Mutating a helical minibinder against DarP

The starting design was a 64-residue minibinder that laid two helices against a mostly helical face of DarP, the dual-action ribosomal maturation protein of Pseudomonadota. All structures and outcomes here were computed, not measured, with each design judged at its predicted interface.

Target: MHKHEESEDSYFVSKSQRKRDMDALQDLGKKLTEYGPARLKKVPMSDNLREALVEMARLTANGARARQLQYIGKLMRSEEIGPIQAALDVIEGKSHAEVARMHRLEKLRERFLEDETMLTEIGNLYPAADLHRMRQLRRNAIKERSENKPPKAYREIFQILREMEEGGVATEHPHHHSEDDGHDHAGPHGE

Starting design: SDEIRRQLARARWRKISAEEALSDLESRGGDGDDESRQAVMAVLRSEIQELRAEIRRLERELAQ

Computed backbone of the complex, before any changes:
């Protein structure tokens, strides 16, 4: 039987495969609409598709969005799918990497609160670190927890640890950017 | 040599924190497990392998 090439069975398999291919294009097009134009800036695509995605981001009415999604699905038929999928895989990998980093930093913060010797280690590893501020924040975070207060200092410690890791070397302190209002006192460190 | 020691200590810190994060995610299994959680764990495993290699390199440099 010529099922795989010319038979009715071959025709049905091709028809079924064609439907699955069209469904996959529709799904990919829908996925693109979920990212927003800014995240897709470096994804390779035709100008028509990019314009359609920008327009999709502006639409609010369900009927208009549904029609635009159908149009995007049609445009996908003319796109080079491989490069688009590869670019999306990179974006998704960066998103998962950011979540992994958040989990890692949360564990670092917990050790910082549990082990006061980390202040000495930070001073040795990151000479630019503001140890006086970090010690105060550590005390405040412990106090907030014991008093059931909003965890303001606890959250601030996360940001400092994150910035410290991003610098890796002589890391600048977060308040460095507030110097442009002209106040240049010995300020927070003069204690 | 002091910079190498600092790089080594920072790499060890990052590896420990990544290992703890991975262990925490592994222990939270059961209901609600999904592809996103597994993808994040895979990133952490990859990070740990890279850090292990970096630590070995830095240790060799320090031994010279």
């Amino acid at each position: 039987m010529h099922k795989h090439e010319e038979s009715e069975d071959s025709y049905f398999v091709s028809k079924s495969q064609r439907k699955r291919d069209m469904d996959a294009l529709q799904d990919l097009g829908k996925k693109l609409t979920e990212y927003g134009p800014a995240r897709l800036k470096k994804v390779p695509m035709s100008d028509n598709l990019r314009e359609a995605l920008v327009e999709m981001a502006r639409l609010t009415a369900n009927g208009a969005r549904a029609r635009q999604l159908q149009y995007i699905g049609k445009l996908m038929r003319s796109e080079e799918i491989g490069p688009i999928q590869a670019a999306l895989d990179v974006i998704e990998g960066k998103s998962h990497a950011e979540v992994a980093r958040m989990h890692r930093l949360e564990k670092l913060r917990e050790r910082f609160l549990e082990d006061e010797t980390m202040l000495t280690e930070i001073g040795n590893l990151y000479p630019a670190a503001d140890l006086h501020r970090m010690r105060q924040l550590r005390r405040n975070a412990i106090k907030e927890r014991s008093e059931n207060k909003p965890p303001k200092a606890y959250r601030e410690i996360f940001q400092i640890l994150r910035e410290m890791e991003e610098g890796g070397v002589a890391t600048e302190h977060p308040h460095h950017h507030s110097e442009d209002d002209g106040h240049d006192h010995a300020g927070p460190h003069g204690e | 040599s002091d910079e190498i020691r600092r790089q080594l200590a920072r790499a060890r810190w990052r590896k420990i924190s990544a290992e703890e994060a991975l262990s925490d995610l592994e222990s939270r299994g059961g209901d609600g497990d999904d592809e996103s959680r597994q993808a994040v764990m895979a990133v952490l495993r990859s990070e740990i392998q890279e850090l292990r290699a970096e630590i070995r390199r830095l240790e060799r440099e320090l031994a010279q």

The binder's first helix ran from target Leu125, past the hydrophobic Leu108 and Met118, to the basic Arg104, Lys107 and Arg111 and nearby His103. Its second helix covered target His96, Ala97, Val99 and Ala100 with aliphatic side chains.

With R10K/V43M, the design became far less likely to bind, by the model. Binder Arg10 had hydrogen-bonded to the backbone of target Leu125, and Val43 had rested against target His96, Ala97 and Ala100. The mutant could not be placed reliably, so neither mutation could be singled out.

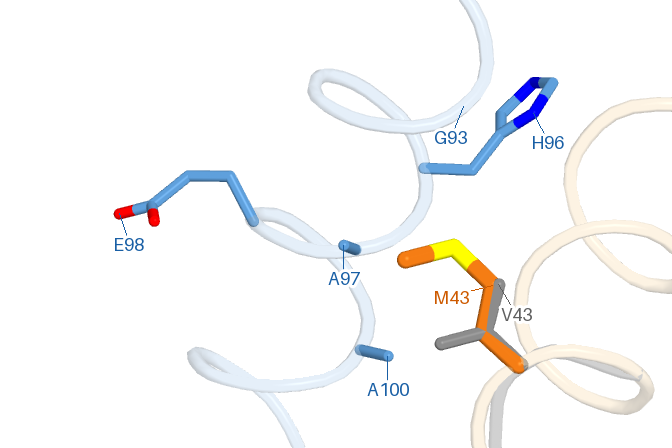
V43M overlaid on the earlier pose near target His96, Ala97 and Ala100, with the old side chain gray, the new one orange and target residues blue. Throughout, dashed lines are the polar contacts of just the one model drawn; the text counts only contacts that most of the models share.

A39G left predicted affinity about the same. Without its methyl group, this second-helix position only grazed target His96, suggesting that the alanine's packing mattered little. The starting design was retained.

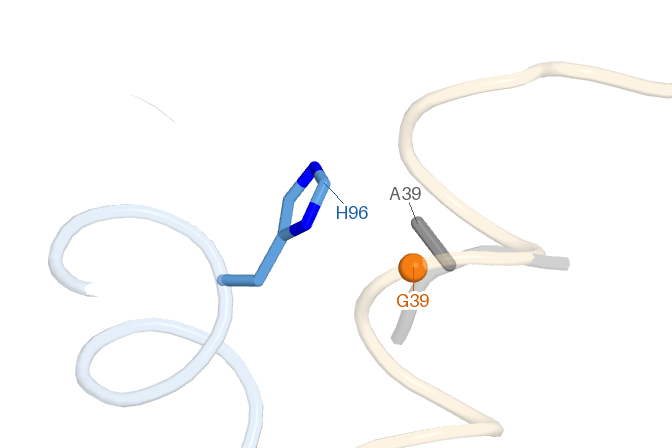
A39G beside target His96.

L25Y/A39G was expected to hurt. Binder Tyr25 lay against target His103 as leucine had; Asp24 gained a hydrogen bond to that histidine, while Trp13 lost its bond to target Glu121. Since A39G alone was neutral, the bulkier, more polar tyrosine was the likelier cause.

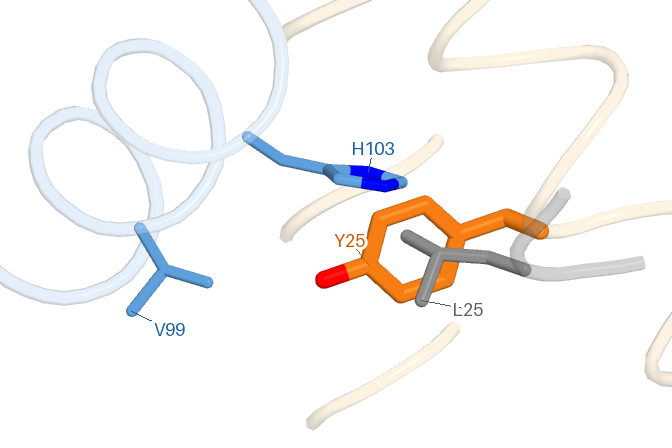
L25Y near target Val99 and His103.

S17T improved the modelled interface and became the best design so far. Midway along the first helix, Ser17 had touched target Arg104 and hydrogen-bonded to target Arg111. Threonine gave up that bond but packed against target Lys107 and Leu108 as well as Arg104. Its extra methyl group probably filled space among their hydrocarbon portions, outweighing also the loss of binder Glu47's salt bridge to target Arg104.

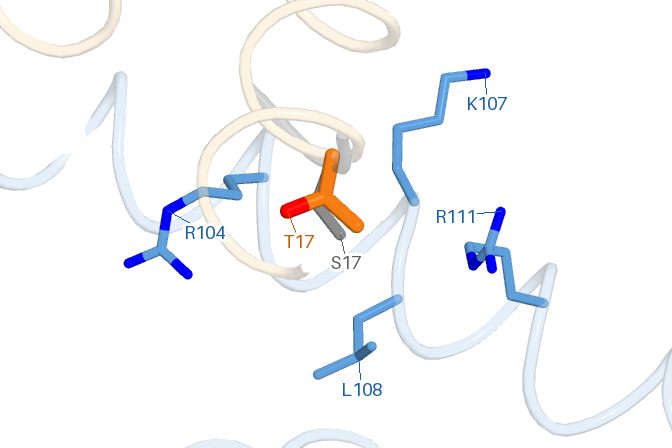
S17T among target Arg104, Lys107, Leu108 and Arg111.

For A21P/V43Q, predicted affinity decreased sharply, and no dependable pose emerged. Binder Ala21 had sat against target His103, and Val43 against the patch around target Ala97. Proline may have distorted the first helix, or polar glutamine may have suited that patch poorly.

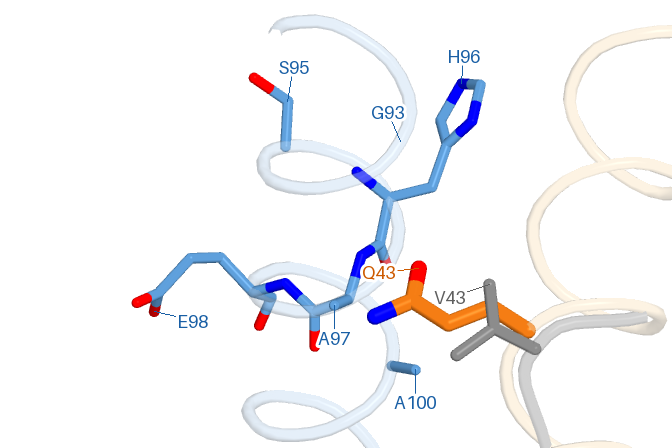
V43Q overlaid on the earlier pose near target His96, Ala97 and Ala100.

R10I/W13L increased predicted affinity, and both mutations were carried forward. Binder Ile10 lacked arginine's backbone hydrogen bond and its contact with target Tyr126, resting on target Asn124 and Leu125. Leu13 kept tryptophan's contacts with target Leu108 and Met118 but not those with Glu121, Ile122 and Leu125. Elsewhere, binder Ile16 reached target Arg111, binder Ala18 and Glu47 engaged target Arg104, and binder Ala9 eased off target Leu125. The smaller side chains may have let the helix settle more snugly, though their contributions were not separated.

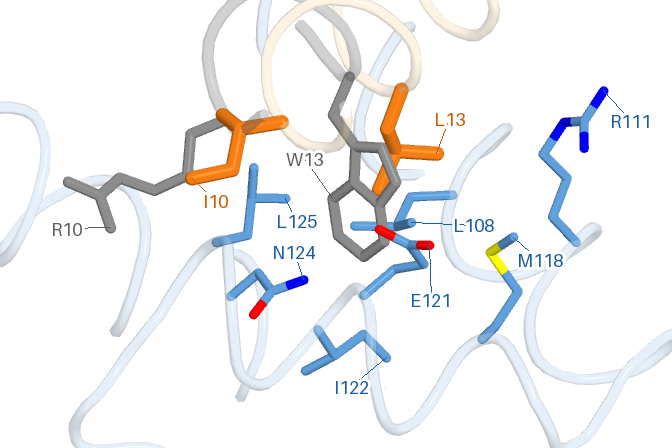
W13L and R10I near target Leu108, Met118, Asn124 and Leu125.

R14M made little difference to the modelled interface and was not kept. Binder Arg14 had leaned on target Leu125, close to the like charge of target Arg104. Methionine only skimmed both, and binder Ala18 and Glu47 lost their contacts with that arginine, perhaps cancelling any relief from repulsion.

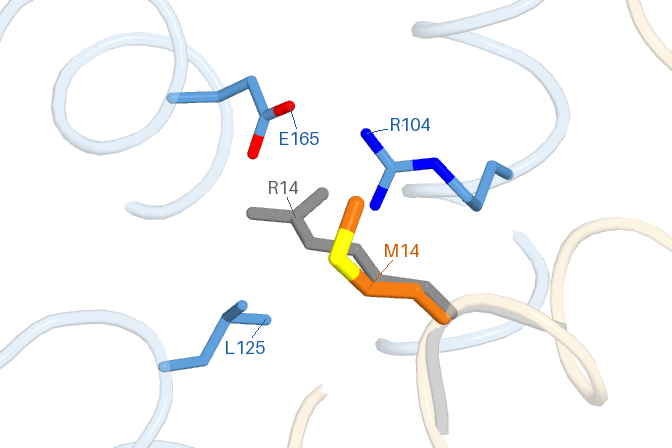
R14M near target Arg104, Leu125 and Glu165.

The I10L/E47M mutant was much less likely to bind, by the model. It reshaped the side chain facing target Asn124 and Leu125 and removed the charge paired with target Arg104. Without a trustworthy pose, the cause remained open.

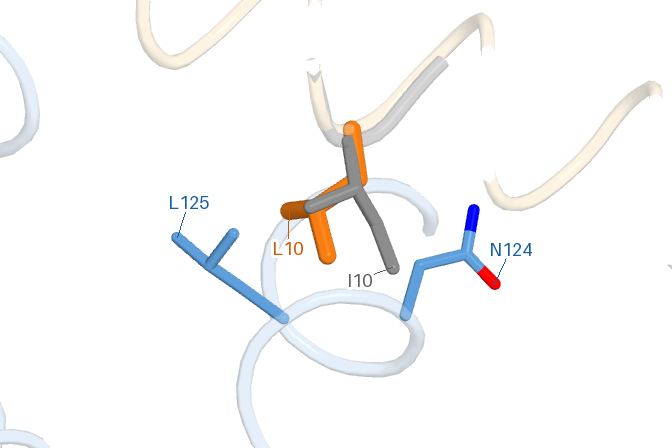
I10L overlaid on the earlier pose beside target Asn124 and Leu125.

Under L13E/S36V, the modelled interface deteriorated greatly. Binder Glu13 formed a salt bridge with target Arg111, but abandoned target Leu108 and Met118 and approached the like charge of target Glu121. Binder Thr17 also lost contact with target Lys107. Position 36 hardly met target His96 before or after, so putting a charge at a hydrophobic site was the more plausible cause.

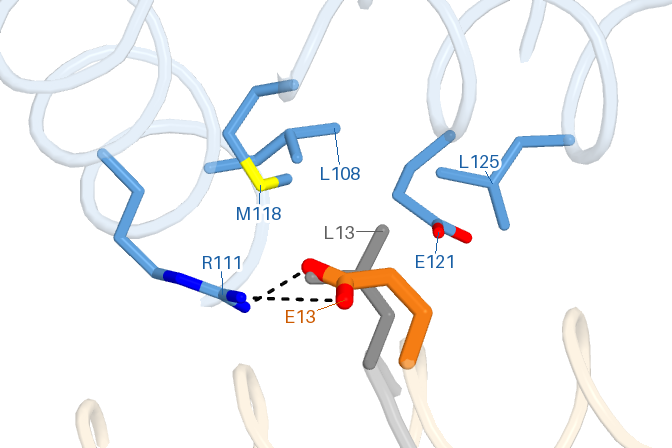
L13E among target Leu108, Arg111, Met118 and Glu121.

S36D was expected neither to help nor to hurt, and was set aside. Aspartate turned a glancing contact with target His96 into a hydrogen bond, but lay near target Glu92, whose negative charge may have offset the gain.

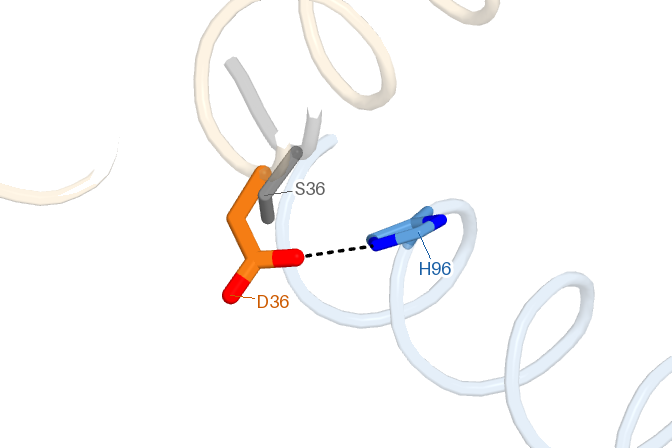
S36D beside target His96.

With S36E/V40I the modelled interface improved, giving a new best design so far. Binder Glu36 hydrogen-bonded to target His96, while Ile40 covered target His96, Val99 and Ala100 as valine had. Longer reach or fuller packing could have helped, but neither mutation was tested alone. Farther away, binder Arg6 shifted its hydrogen bond from the backbone of target Asn124 to that of Leu125, Ile10 traded target Asn124 for Tyr126, and Glu47 again lost its salt bridge.

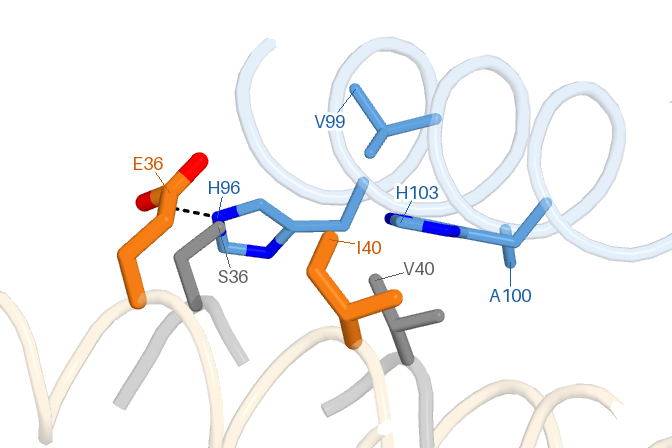
V40I and S36E near target His96, Val99 and Ala100.

L13F caused a large decrease in predicted affinity. The contacts did not explain it: binder Phe13 kept target Leu108 and Met118 and added Leu125. The rigid ring may have fitted poorly, though size alone was an incomplete explanation, since earlier designs had accommodated tryptophan here.

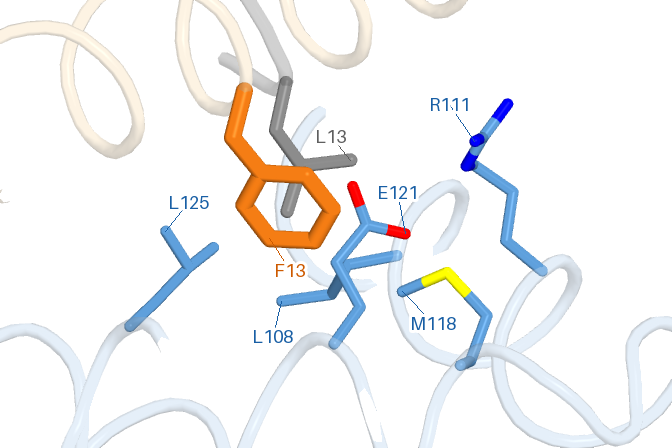
L13F among target Leu108, Met118 and Leu125.

L25F/I40E was expected to hurt badly. Binder Phe25 still met target His103, but Glu40 lost target Ala100. The whole pose shifted, taking binder Arg6 off target Leu125 and Ile10 off target Tyr126. A carboxylate on a largely nonpolar patch was a likely cost, although the phenylalanine could have contributed.

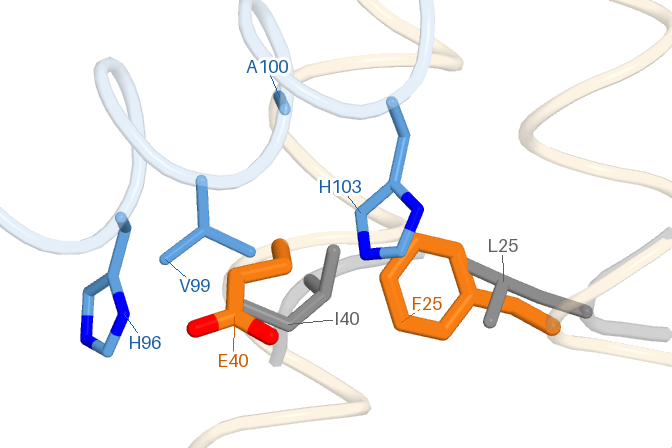
I40E and L25F near target His96, Val99, Ala100 and His103.

After A9L/E20Q, the modelled interface deteriorated. Binder Leu9 stayed peripheral, brushing target Glu121 and Asn124. Gln20 still lay against target Lys107 but lost the salt bridge to target Arg111, plausibly the main cost. Binder Asp24 also neared the like charge of target Glu110, and Arg6 and Ile10 slipped back toward target Asn124.

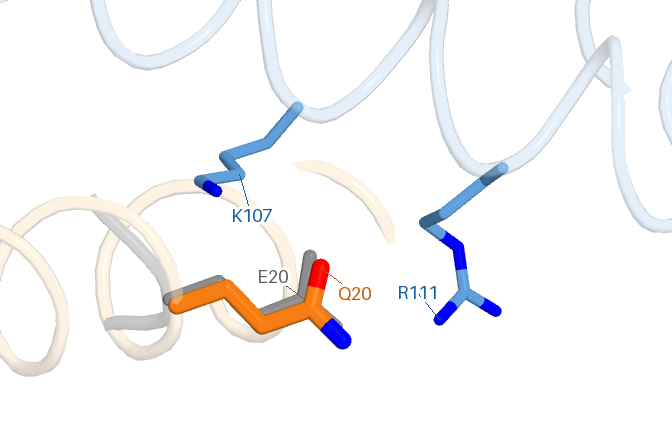
E20Q beside target Lys107 and Arg111.

R14Y made binding less likely, by the model. In the best design so far, binder Arg14 formed a salt bridge with target Glu165. Tyrosine replaced it with a hydrogen bond and leaned on target Leu125, while binder Arg6 and Ile10 moved toward target Asn124. The lost charge pair or that rearrangement may have outweighed removing the repulsion from target Arg104.

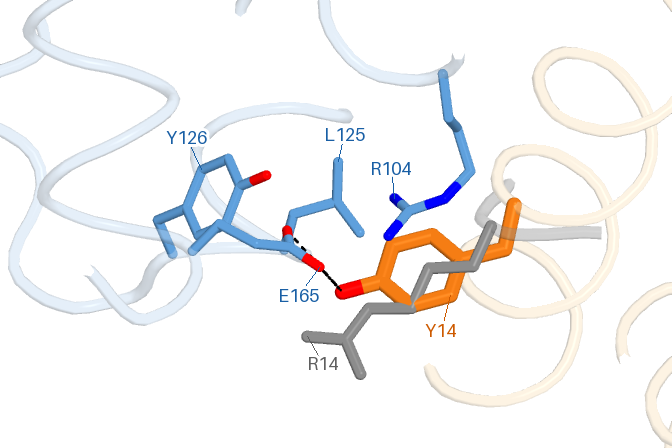
R14Y among target Arg104, Leu125, Tyr126 and Glu165.

The best design overall carried R10I/W13L/S17T/S36E/V40I. Its interface was confidently predicted, and by the model it was far more likely to bind than the starting design.

Final design: SDEIRRQLAIARLRKITAEEALSDLESRGGDGDDEERQAIMAVLRSEIQELRAEIRRLERELAQ

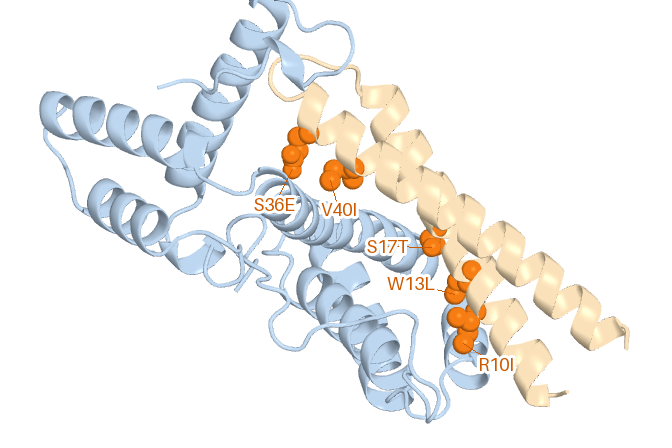
The final complex, with the target pale blue, the binder pale orange and side chains that differ from the start as orange spheres.

On the binder's first helix, the predictions favored compact side chains that pack well: Ile10 on target Leu125 and Tyr126, Leu13 on target Leu108 and Met118, and Thr17 among target Arg104, Lys107 and Leu108. Complementary charges flanked these, with binder Glu20 paired to target Arg111, Asp24 to target Lys107 and Arg14 to target Glu165. Binder Ala21 and Leu25 covered target His103. On the second helix, the favored design placed aliphatic Ile40, Val43 and Leu44 around target Ala100, with Glu36 hydrogen-bonding to target His96.

The predictions disfavored phenylalanine at binder position 13 and tyrosine at 14. Less certainly, because these mutations came in pairs, they argued against acids at 13 or 40, aromatic rings at 25, proline at 21, longer side chains at 43 and removing the charge at 20. An added contact or hydrogen bond was not by itself a sign of higher predicted affinity.